The target is a bacterial tetratricopeptide repeat protein.

Target sequence: MALSLGADLEERFLAIAKRGRTAWLTGDIAEAEHHFLEGWGMIPEPKSAYDYGQMSSYGIAVFYRDTAQFEKAKEWAAMARNTYGEGEASTEYMDELAATIEFESGNLDAAFALFEPQYRKYGRRVFEGHKKEFIDFIKSRKKTG

Starting minibinder sequence: SSEEIFAAYKEFARLLMEAINNESFEAVLDVRAAIRDFVEENAPLGSDDLDFLNGFLLDGYAP

Folding the sequences together gives this model.
């Protein structure tokens, strides 16, 4: 079971994350990056022992994916694999993240290969939370083989 | 209230982490559905609070 941050540290982490999100929404990508990385730095070592270490590494990968910084997105997705560990569900969750990064970077064969096993295993529920463009891509590849 | 919404946010984050740590992807999908339902029920929230929740919970964004 992952450790929680103490209440004071948790409050500070969430405040920094909110500033990062606000900067992102207003288009200041460099400021957003700074705040998100500062938040990561607040989490005690080993990061993998903490719930916010898992969440922060995942969220940073998503930030880099959604700002088209795909090399960094892949680096932080690897960090997220390290913080989440090697369990079956952890692996499935990380493969899902990796698939979205590959999709956004244009590596469509890799994206399909990473995501299709979860679609096969869990059905349509796996699409919850994903953008329509990605869902359409997966469904199209599945139909045409 | 803002306080209630923030508390719900932290609970969803805890449930998501618990699902993954218990090695149940089915539970992850259940949490994502619950988050979607919560957001839909509370859509008239202030834009900053709603954006924060959506960014953190629905898309897998970090806080």
């Amino acid at each position: 079971m992952a450790l929680s941050l103490g209440a004071d540290l948790e409050e500070r982490f969430l405040a920094i994350a909110k500033r990062g999100r606000t900067a992102w929404l207003t288009g200041d990508i460099a400021e957003a990056e700074h705040h998100f990385l500062e938040g990561w730095g607040m989490i005690p070592e080993p990061k993998s022992a903490y719930d916010y270490g898992q969440m922060s590494s995942y969220g940073i990968a998503v930030f880099y994916r959604d700002t088209a910084q795909f090399e960094k997105a892949k680096e932080w997705a690897a960090m997220a694999r390290n913080t989440y560990g090697e369990g079956e569900a952890s692996t499935e969750y990380m493969d899902e993240l990796a698939a979205t990064i590959e999709f956004e970077s244009g590596n469509l064969d890799a994206a399909f290969a990473l995501f299709e096993p979860q679609y096969r295993k869990y059905g349509r529920r796996v699409f919850e939370g994903h953008k329509k463009e990605f869902i359409d891509f997966i469904k199209s590849r599945k139909k045409t083989g | 209230s803002s306080e209630e919404i923030f508390a719900a946010y932290k609970e969803f984050a805890r449930l998501l982490m618990e699902a993954i740590n218990n090695e149940s992807f089915e539970a992850v999908l259940d949490v994502r559905a619950a988050i979607r339902d919560f957001v839909e029920e509370n859509a008239p929230l202030g834009s900053d609070d709603l954006d924060f929740l959506n960014g953190f919970l629905l898309d897998g964004y970090a806080p």

Every structure and every effect on binding described here is a computed prediction, not a measurement.

## Round 1: G60S

Q: What does G60S do in the loop at the binder's C-terminal end?

A: It is predicted to be harmless but brings no gain. Glycine grazes the target's Y58, and serine adds only faint contact with target G129 and H130, with no hydrogen bond for its hydroxyl. The starting design remains the template, the best design so far, on which each substitution is made.

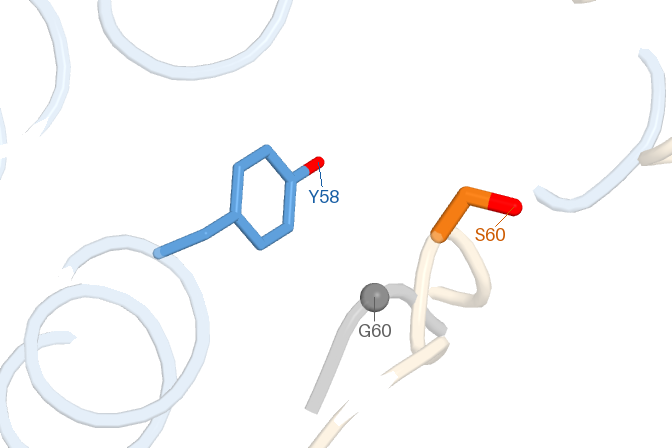
G60S beside target Y58, with the old side chain in gray, the new one in orange and target residues in blue. Only one of the repeated predictions is pictured each time, with dashes for its possible hydrogen bonds; the discussion ignores those that don't recur across predictions.

## Round 2: F52W

Q: How does F52W, a larger ring in the binder's third helix, fare?

A: It ranks about level with the template and is not kept. Phenylalanine rests against the target's K18, while tryptophan also reaches target A17 and R21. The contacts do not explain why the wider coverage brings no benefit.

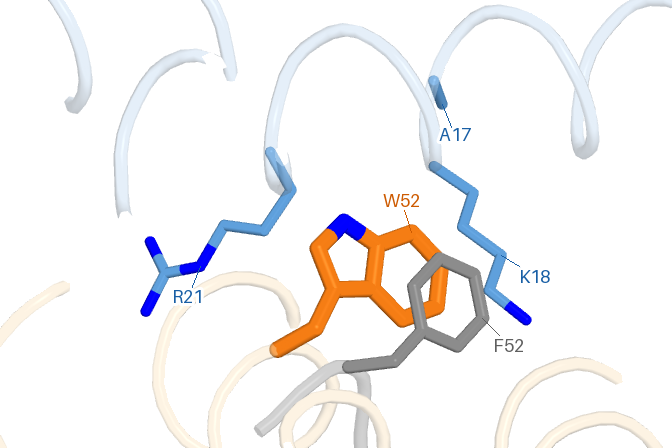
F52W with target A17, K18 and R21.

## Round 3: F52Y

Q: What follows from F52Y, which adds a hydroxyl to the original ring?

A: Computed binding hardly moves, so F52 stays. Tyrosine lies against the target's R21 in place of K18. Elsewhere, binder L58 settles against target G129, and binder D51 loses its backbone hydrogen bond to target R21. These gains and losses may cancel.

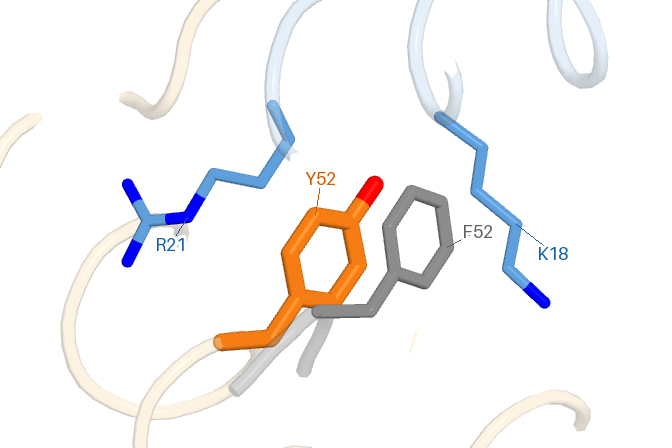
F52Y with target K18 and R21.

## Round 4: D51N

Q: What happens when D51N removes a negative charge from the binder's third helix?

A: The predicted effect is neutral, and the template is unchanged. Asparagine keeps the backbone hydrogen bond to the target's R21, which suggests that this bond does not need the charge. It loses contact with target L25, but binder P63 now meets that leucine, and binder F56 reaches target F13.

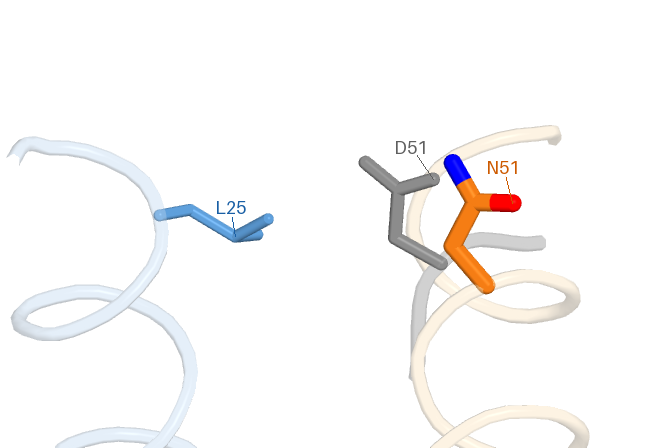
Binder substitution D51N near target L25.

## Round 5: A62G

Q: How does the binder respond to A62G in its terminal loop?

A: By the model, it is about as likely to bind as before, and alanine is retained. The methyl group sits against the target's G59, whereas glycine has no lasting contact. That small patch of packing seems to contribute little.

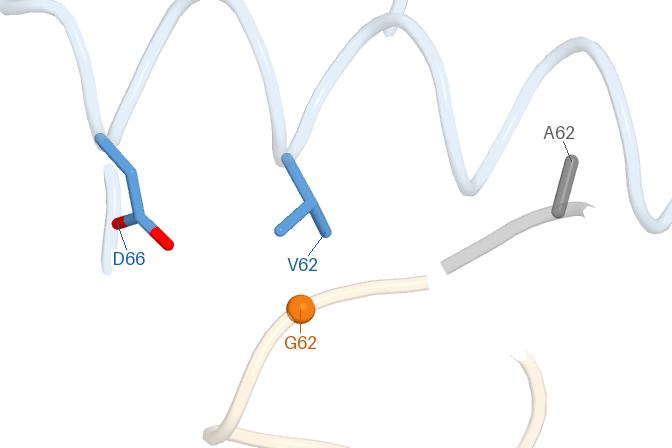
A62G near target V62 and D66, with the old binder overlaid on the new pose.

## Round 6: F25R

Q: What is the effect of F25R, a charged side chain in place of a ring in the binder's second helix?

A: Computed binding goes down, and the template keeps F25. Phenylalanine nestles against the target's E92, Y93 and Y122. Arginine still meets E92 and Y122, and it adds a salt bridge to target E96 and a hydrogen bond to target Q118, but it loses Y93. Binder P63 also gains contact with target L25.

The likely reason is that a site flanked by tyrosines suits a flat, nonpolar ring. A charged group must shed water to enter, and its new bonds may not repay that cost.

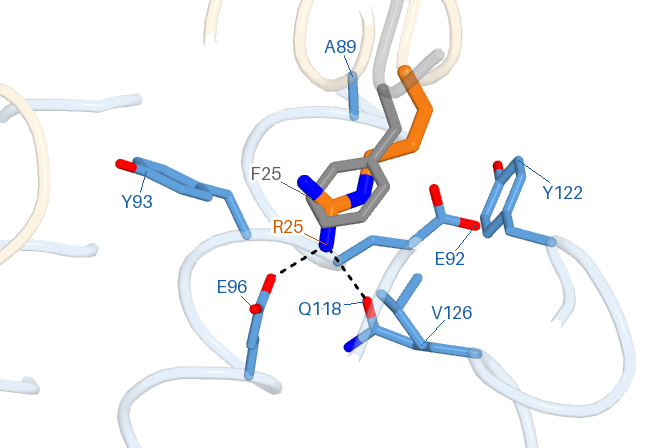
F25R among target residues including E92, Y93, E96, Q118 and Y122.

## Round 7: D59F

Q: What comes of D59F, at the end of the binder's third helix?

A: The design ranks much the same, so the substitution is dropped. Aspartate only skims the target's V62, R65 and G129, and phenylalanine only skims target Y58. Neither engages firmly, which may be why so different a side chain is tolerated.

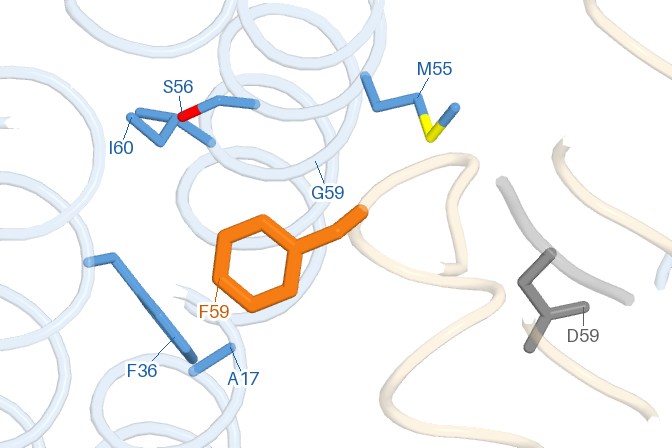
D59F with target A17, F36, M55, S56, G59 and I60, the old binder superimposed on the new pose.

## Round 8: Y9H

Q: How does Y9H, in the binder's first helix, compare with the template?

A: Computed binding holds steady, and Y9 remains. Tyrosine and the smaller histidine both make only glancing contact with the target's L14, so in this pose there seems to be little to lose.

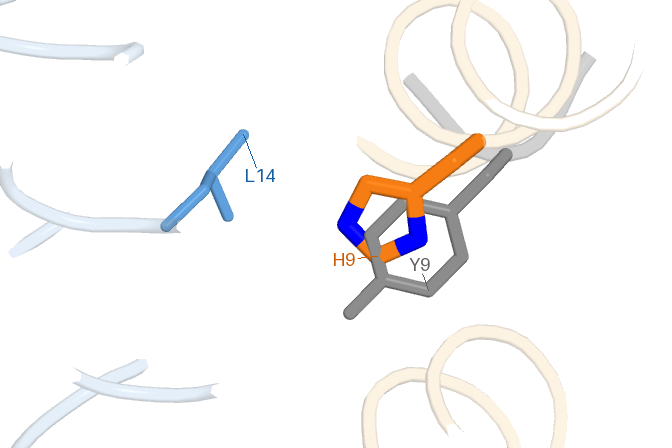
Y9H beside target L14.

## Round 9: L58I

Q: What does L58I do by moving a side-chain branch in the binder's third helix?

A: It is predicted to make no real difference and is not carried forward. Leucine brushes the target's G129, while isoleucine fits more closely against G129 and H130. Closer contact with this target loop does not appear to be enough by itself.

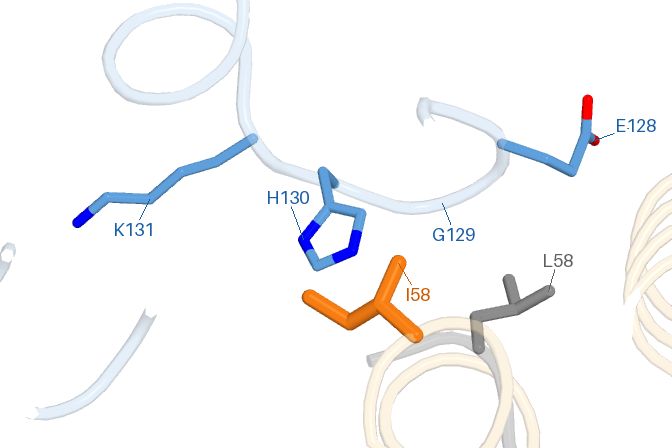
L58I with target E128, G129, H130 and K131, the old binder overlaid on the new pose.

## Round 10: Y61D

Q: What happens with Y61D, an acid in place of a ring in the binder's terminal loop?

A: The predicted effect is negligible, and the template keeps Y61. Tyrosine lightly touches the target's G59, and aspartate finds no stable partner. The ring is hardly engaged in this pose, which probably explains why removing it costs so little.

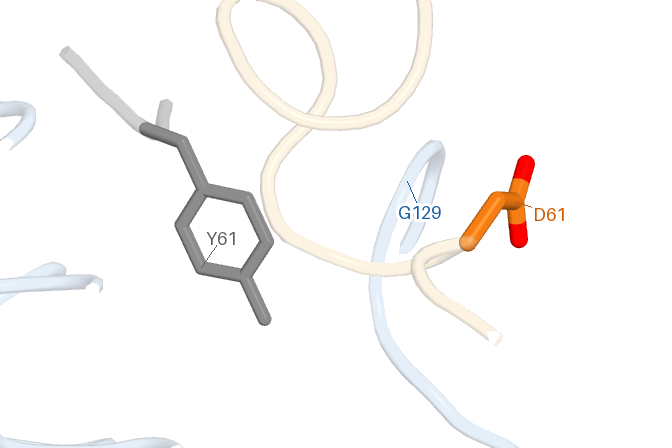
Y61D near target G129, with the old binder superimposed on the new pose.

## Round 11: N22H

Q: What is the effect of N22H, near the end of the binder's first helix?

A: The design ranks better and becomes the template. Asparagine has no consistent contact, and histidine only just reaches the target's M1. The binder also shifts on the target: its N21 gains a hydrogen bond to target Q54, while its E23 loses contact with target G87 and hydrogen bonds to the backbone of target E88 and A89.

The histidine's own contact seems too faint to explain the result. The benefit may come from the altered pose.

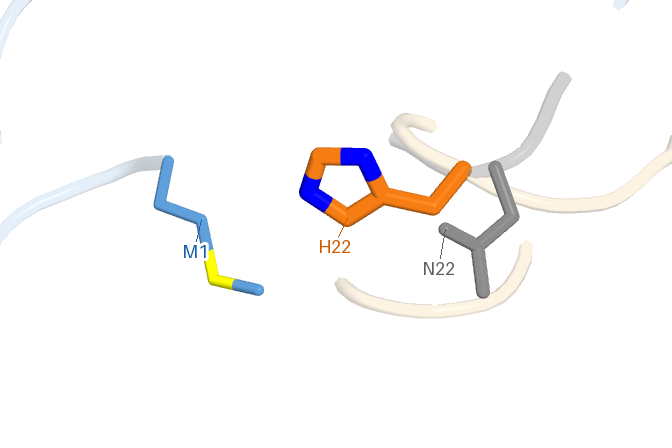
N22H beside target M1.

## Round 12: P63M

Q: How does P63M, at the binder's C-terminus, fare?

A: Computed binding is essentially unchanged, so proline stays. It has no settled contact in this template, and the flexible methionine merely grazes the target's R21. Binder D59 gains contact with target Y58, with no evident benefit.

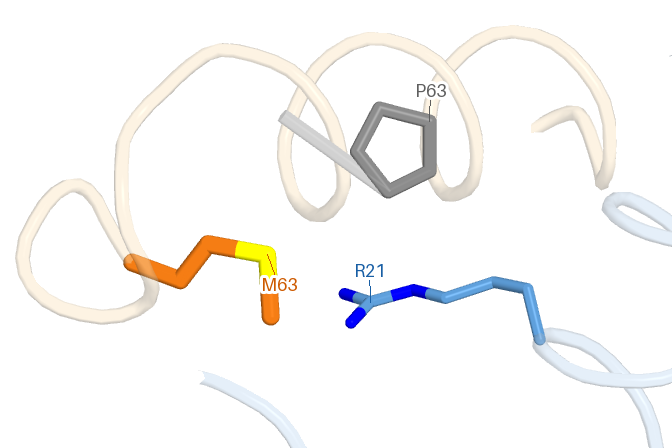
P63M near target R21, with the old binder overlaid on the new pose.

## Round 13: L16A

Q: What follows when L16A shortens a side chain in the binder's first helix?

A: The substitution is predicted to be harmless, though not helpful, and is left out. Leucine's faint contact with the target's Y93 disappears, and binder E26 comes away from target Y122. Neither contact appears essential here.

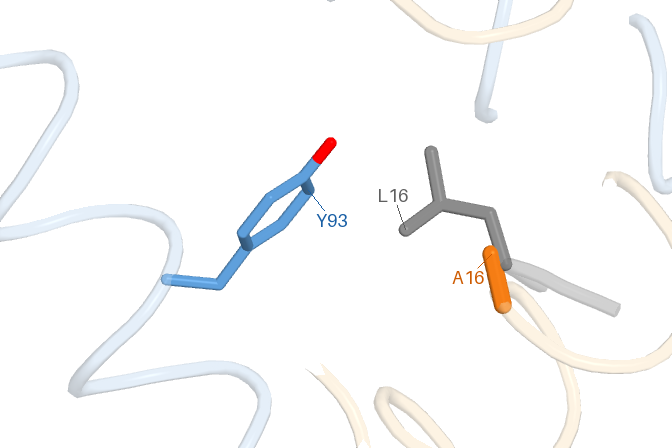
L16A beside target Y93.

## Round 14: F52Y

Q: What does F52Y do now that the template carries H22?

A: It again ranks about the same, and F52 is retained. Phenylalanine lies against the target's A17 and K18, and tyrosine trades these for target R21. Together with the tryptophan result, this suggests that the site accepts several aromatic side chains without a clear preference.

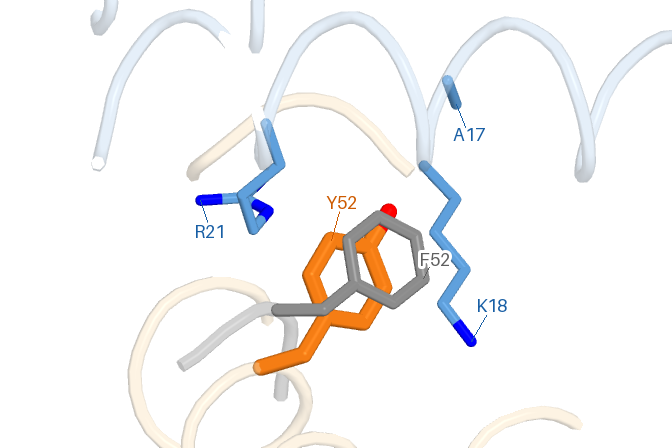
F52Y with target A17, K18 and R21.

## Round 15: A62S

Q: What comes of A62S, which adds a hydroxyl to the binder's terminal loop?

A: The predicted effect is positive, and A62S joins N22H in the template. Alanine has no lasting contact in the preceding pose. Serine rests against the target's W24, hydrogen-bonds to target D66 and makes a backbone hydrogen bond to target R21.

The pose changes too. Binder Y61 settles against target A17 and F36, and binder Y9 hydrogen-bonds to target Y52, while binder M17 and L29 lose contact with target Q54 and Y122, respectively. A hydroxyl is a good partner for aspartate and may help anchor the loop. That would fit the neutral result for glycine, which lacks one, although glycine was tried on an earlier template.

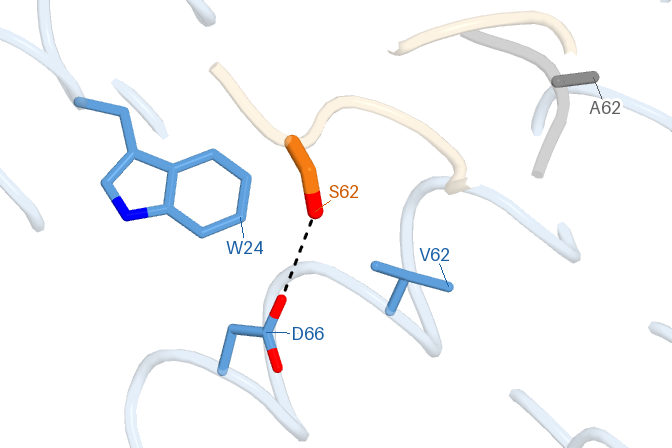
A62S with target W24, V62 and D66, the old binder superimposed on the new pose.

## Round 16: A13K

Q: How does the binder respond to A13K in its first helix?

A: It is more likely to bind, by the model, and A13K is carried into the template. Alanine, which meets the target's M55 in the starting design, has no firm contact by this stage. Lysine forms a salt bridge with target D51 and lies along target Y52 and M55. Elsewhere, binder L53 gains contact with target L14, and binder S62 loses its backbone hydrogen bond to target R21.

Lysine probably suits the site because its hydrocarbon stem can cover nonpolar surface while its charged tip reaches the acid.

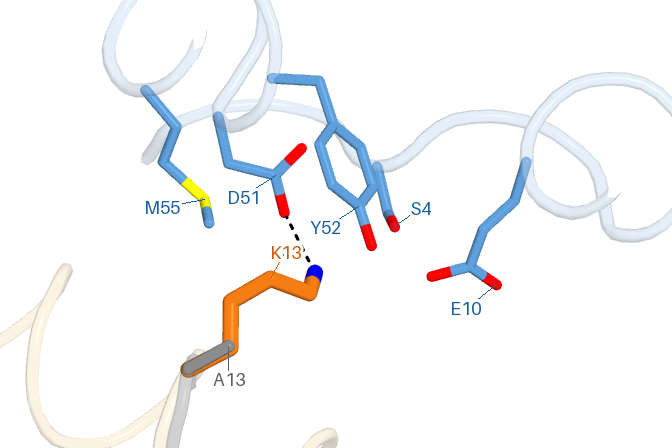
A13K with target S4, E10, D51, Y52 and M55.

## Round 17: F56L

Q: What does F56L, a smaller nonpolar side chain in the binder's third helix, do?

A: It is predicted to be harmful, so F56 stays. Phenylalanine fits among the target's F13, L14, Y52 and M55, whereas leucine only brushes M55. Binder L53 also loses target L14, and binder Y61 loses its hydrogen bond to target S56 and its contact with target I60. Binder L58 gains contact with target H130.

Being nonpolar is apparently not enough here. The broad ring may be needed to fill the site and keep neighbouring binder residues seated.

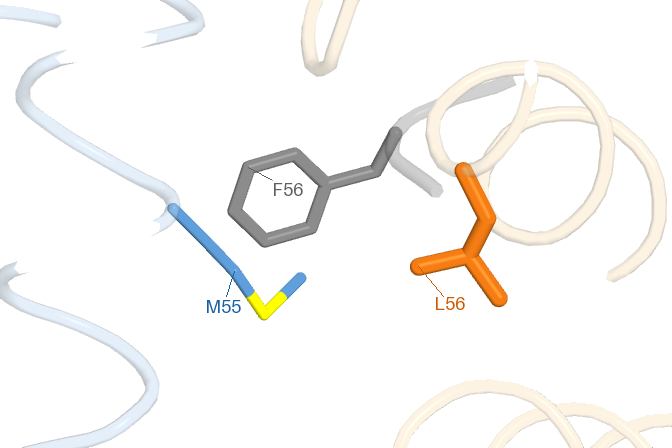
F56L near target M55, with the old binder overlaid on the new pose.

## Round 18: E26I

Q: What is the effect of E26I, a nonpolar residue in place of an acid in the binder's second helix?

A: Computed binding stays about level, and the template keeps E26. Both side chains lean on the target's Y122. The glutamate's salt bridge to target R125, present in the starting design, is already absent from this template, so the charge may have little to contribute.

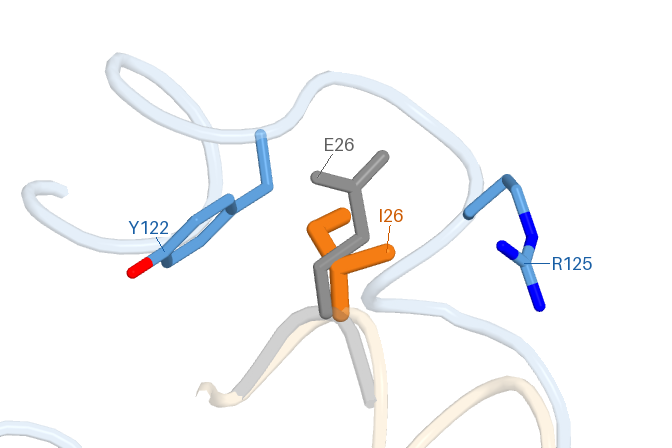
E26I with target Y122 and R125.

## The resulting design

The best design combines A13K+N22H+A62S. It ranks far better than the starting design, and its interface is predicted with confidence.

Final sequence: SSEEIFAAYKEFKRLLMEAINHESFEAVLDVRAAIRDFVEENAPLGSDDLDFLNGFLLDGYSP

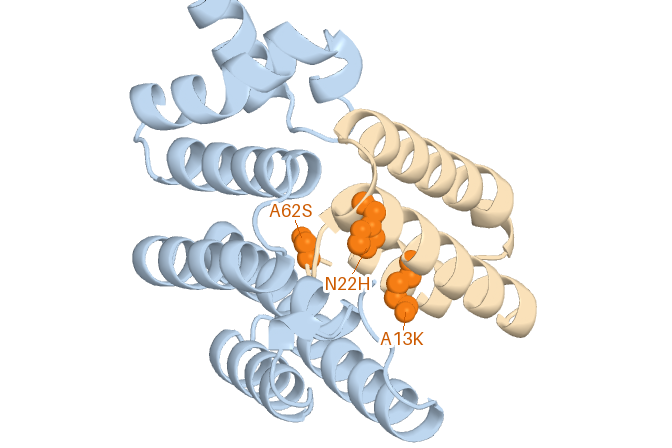
The whole final complex, with the target in pale blue, the binder in pale orange and the side chains that differ from the start as orange spheres.

## What this target wants from a binder

The predictions favor aromatic rings at binder positions 25 and 56. F25 sits against the target's E92, Y93, E96 and Y122, and F56 against its F13, L14, Y52 and M55. They also favor a long, positively charged side chain at position 13, within reach of target D51, and a small hydrogen-bond donor at position 62, beside target W24 and D66. Histidine is preferred to asparagine at position 22, possibly through its effect on the pose.

Other contacts in the final model look supportive, though no substitution probes them. Binder M17, I20 and V28 cover a surface that includes target M55, Y84 and Y93. Salt bridges join binder K10 to target E10, binder D30 to target R125, binder R32 to target E96, and binder D48 and D49 to target K18.

Binder position 52 accepts any of the aromatic residues tried, and position 26 accepts glutamate or isoleucine. The neutral results at binder Y9, Y61 and P63 call for caution, because they come from earlier poses and all three are well engaged in the final one.

The predictions argue against arginine at binder position 25, even with its new salt bridge, and against shrinking F56 to leucine. They favor keeping those rings seated while giving unengaged positions side chains that match the nearby target surface in both packing and polarity.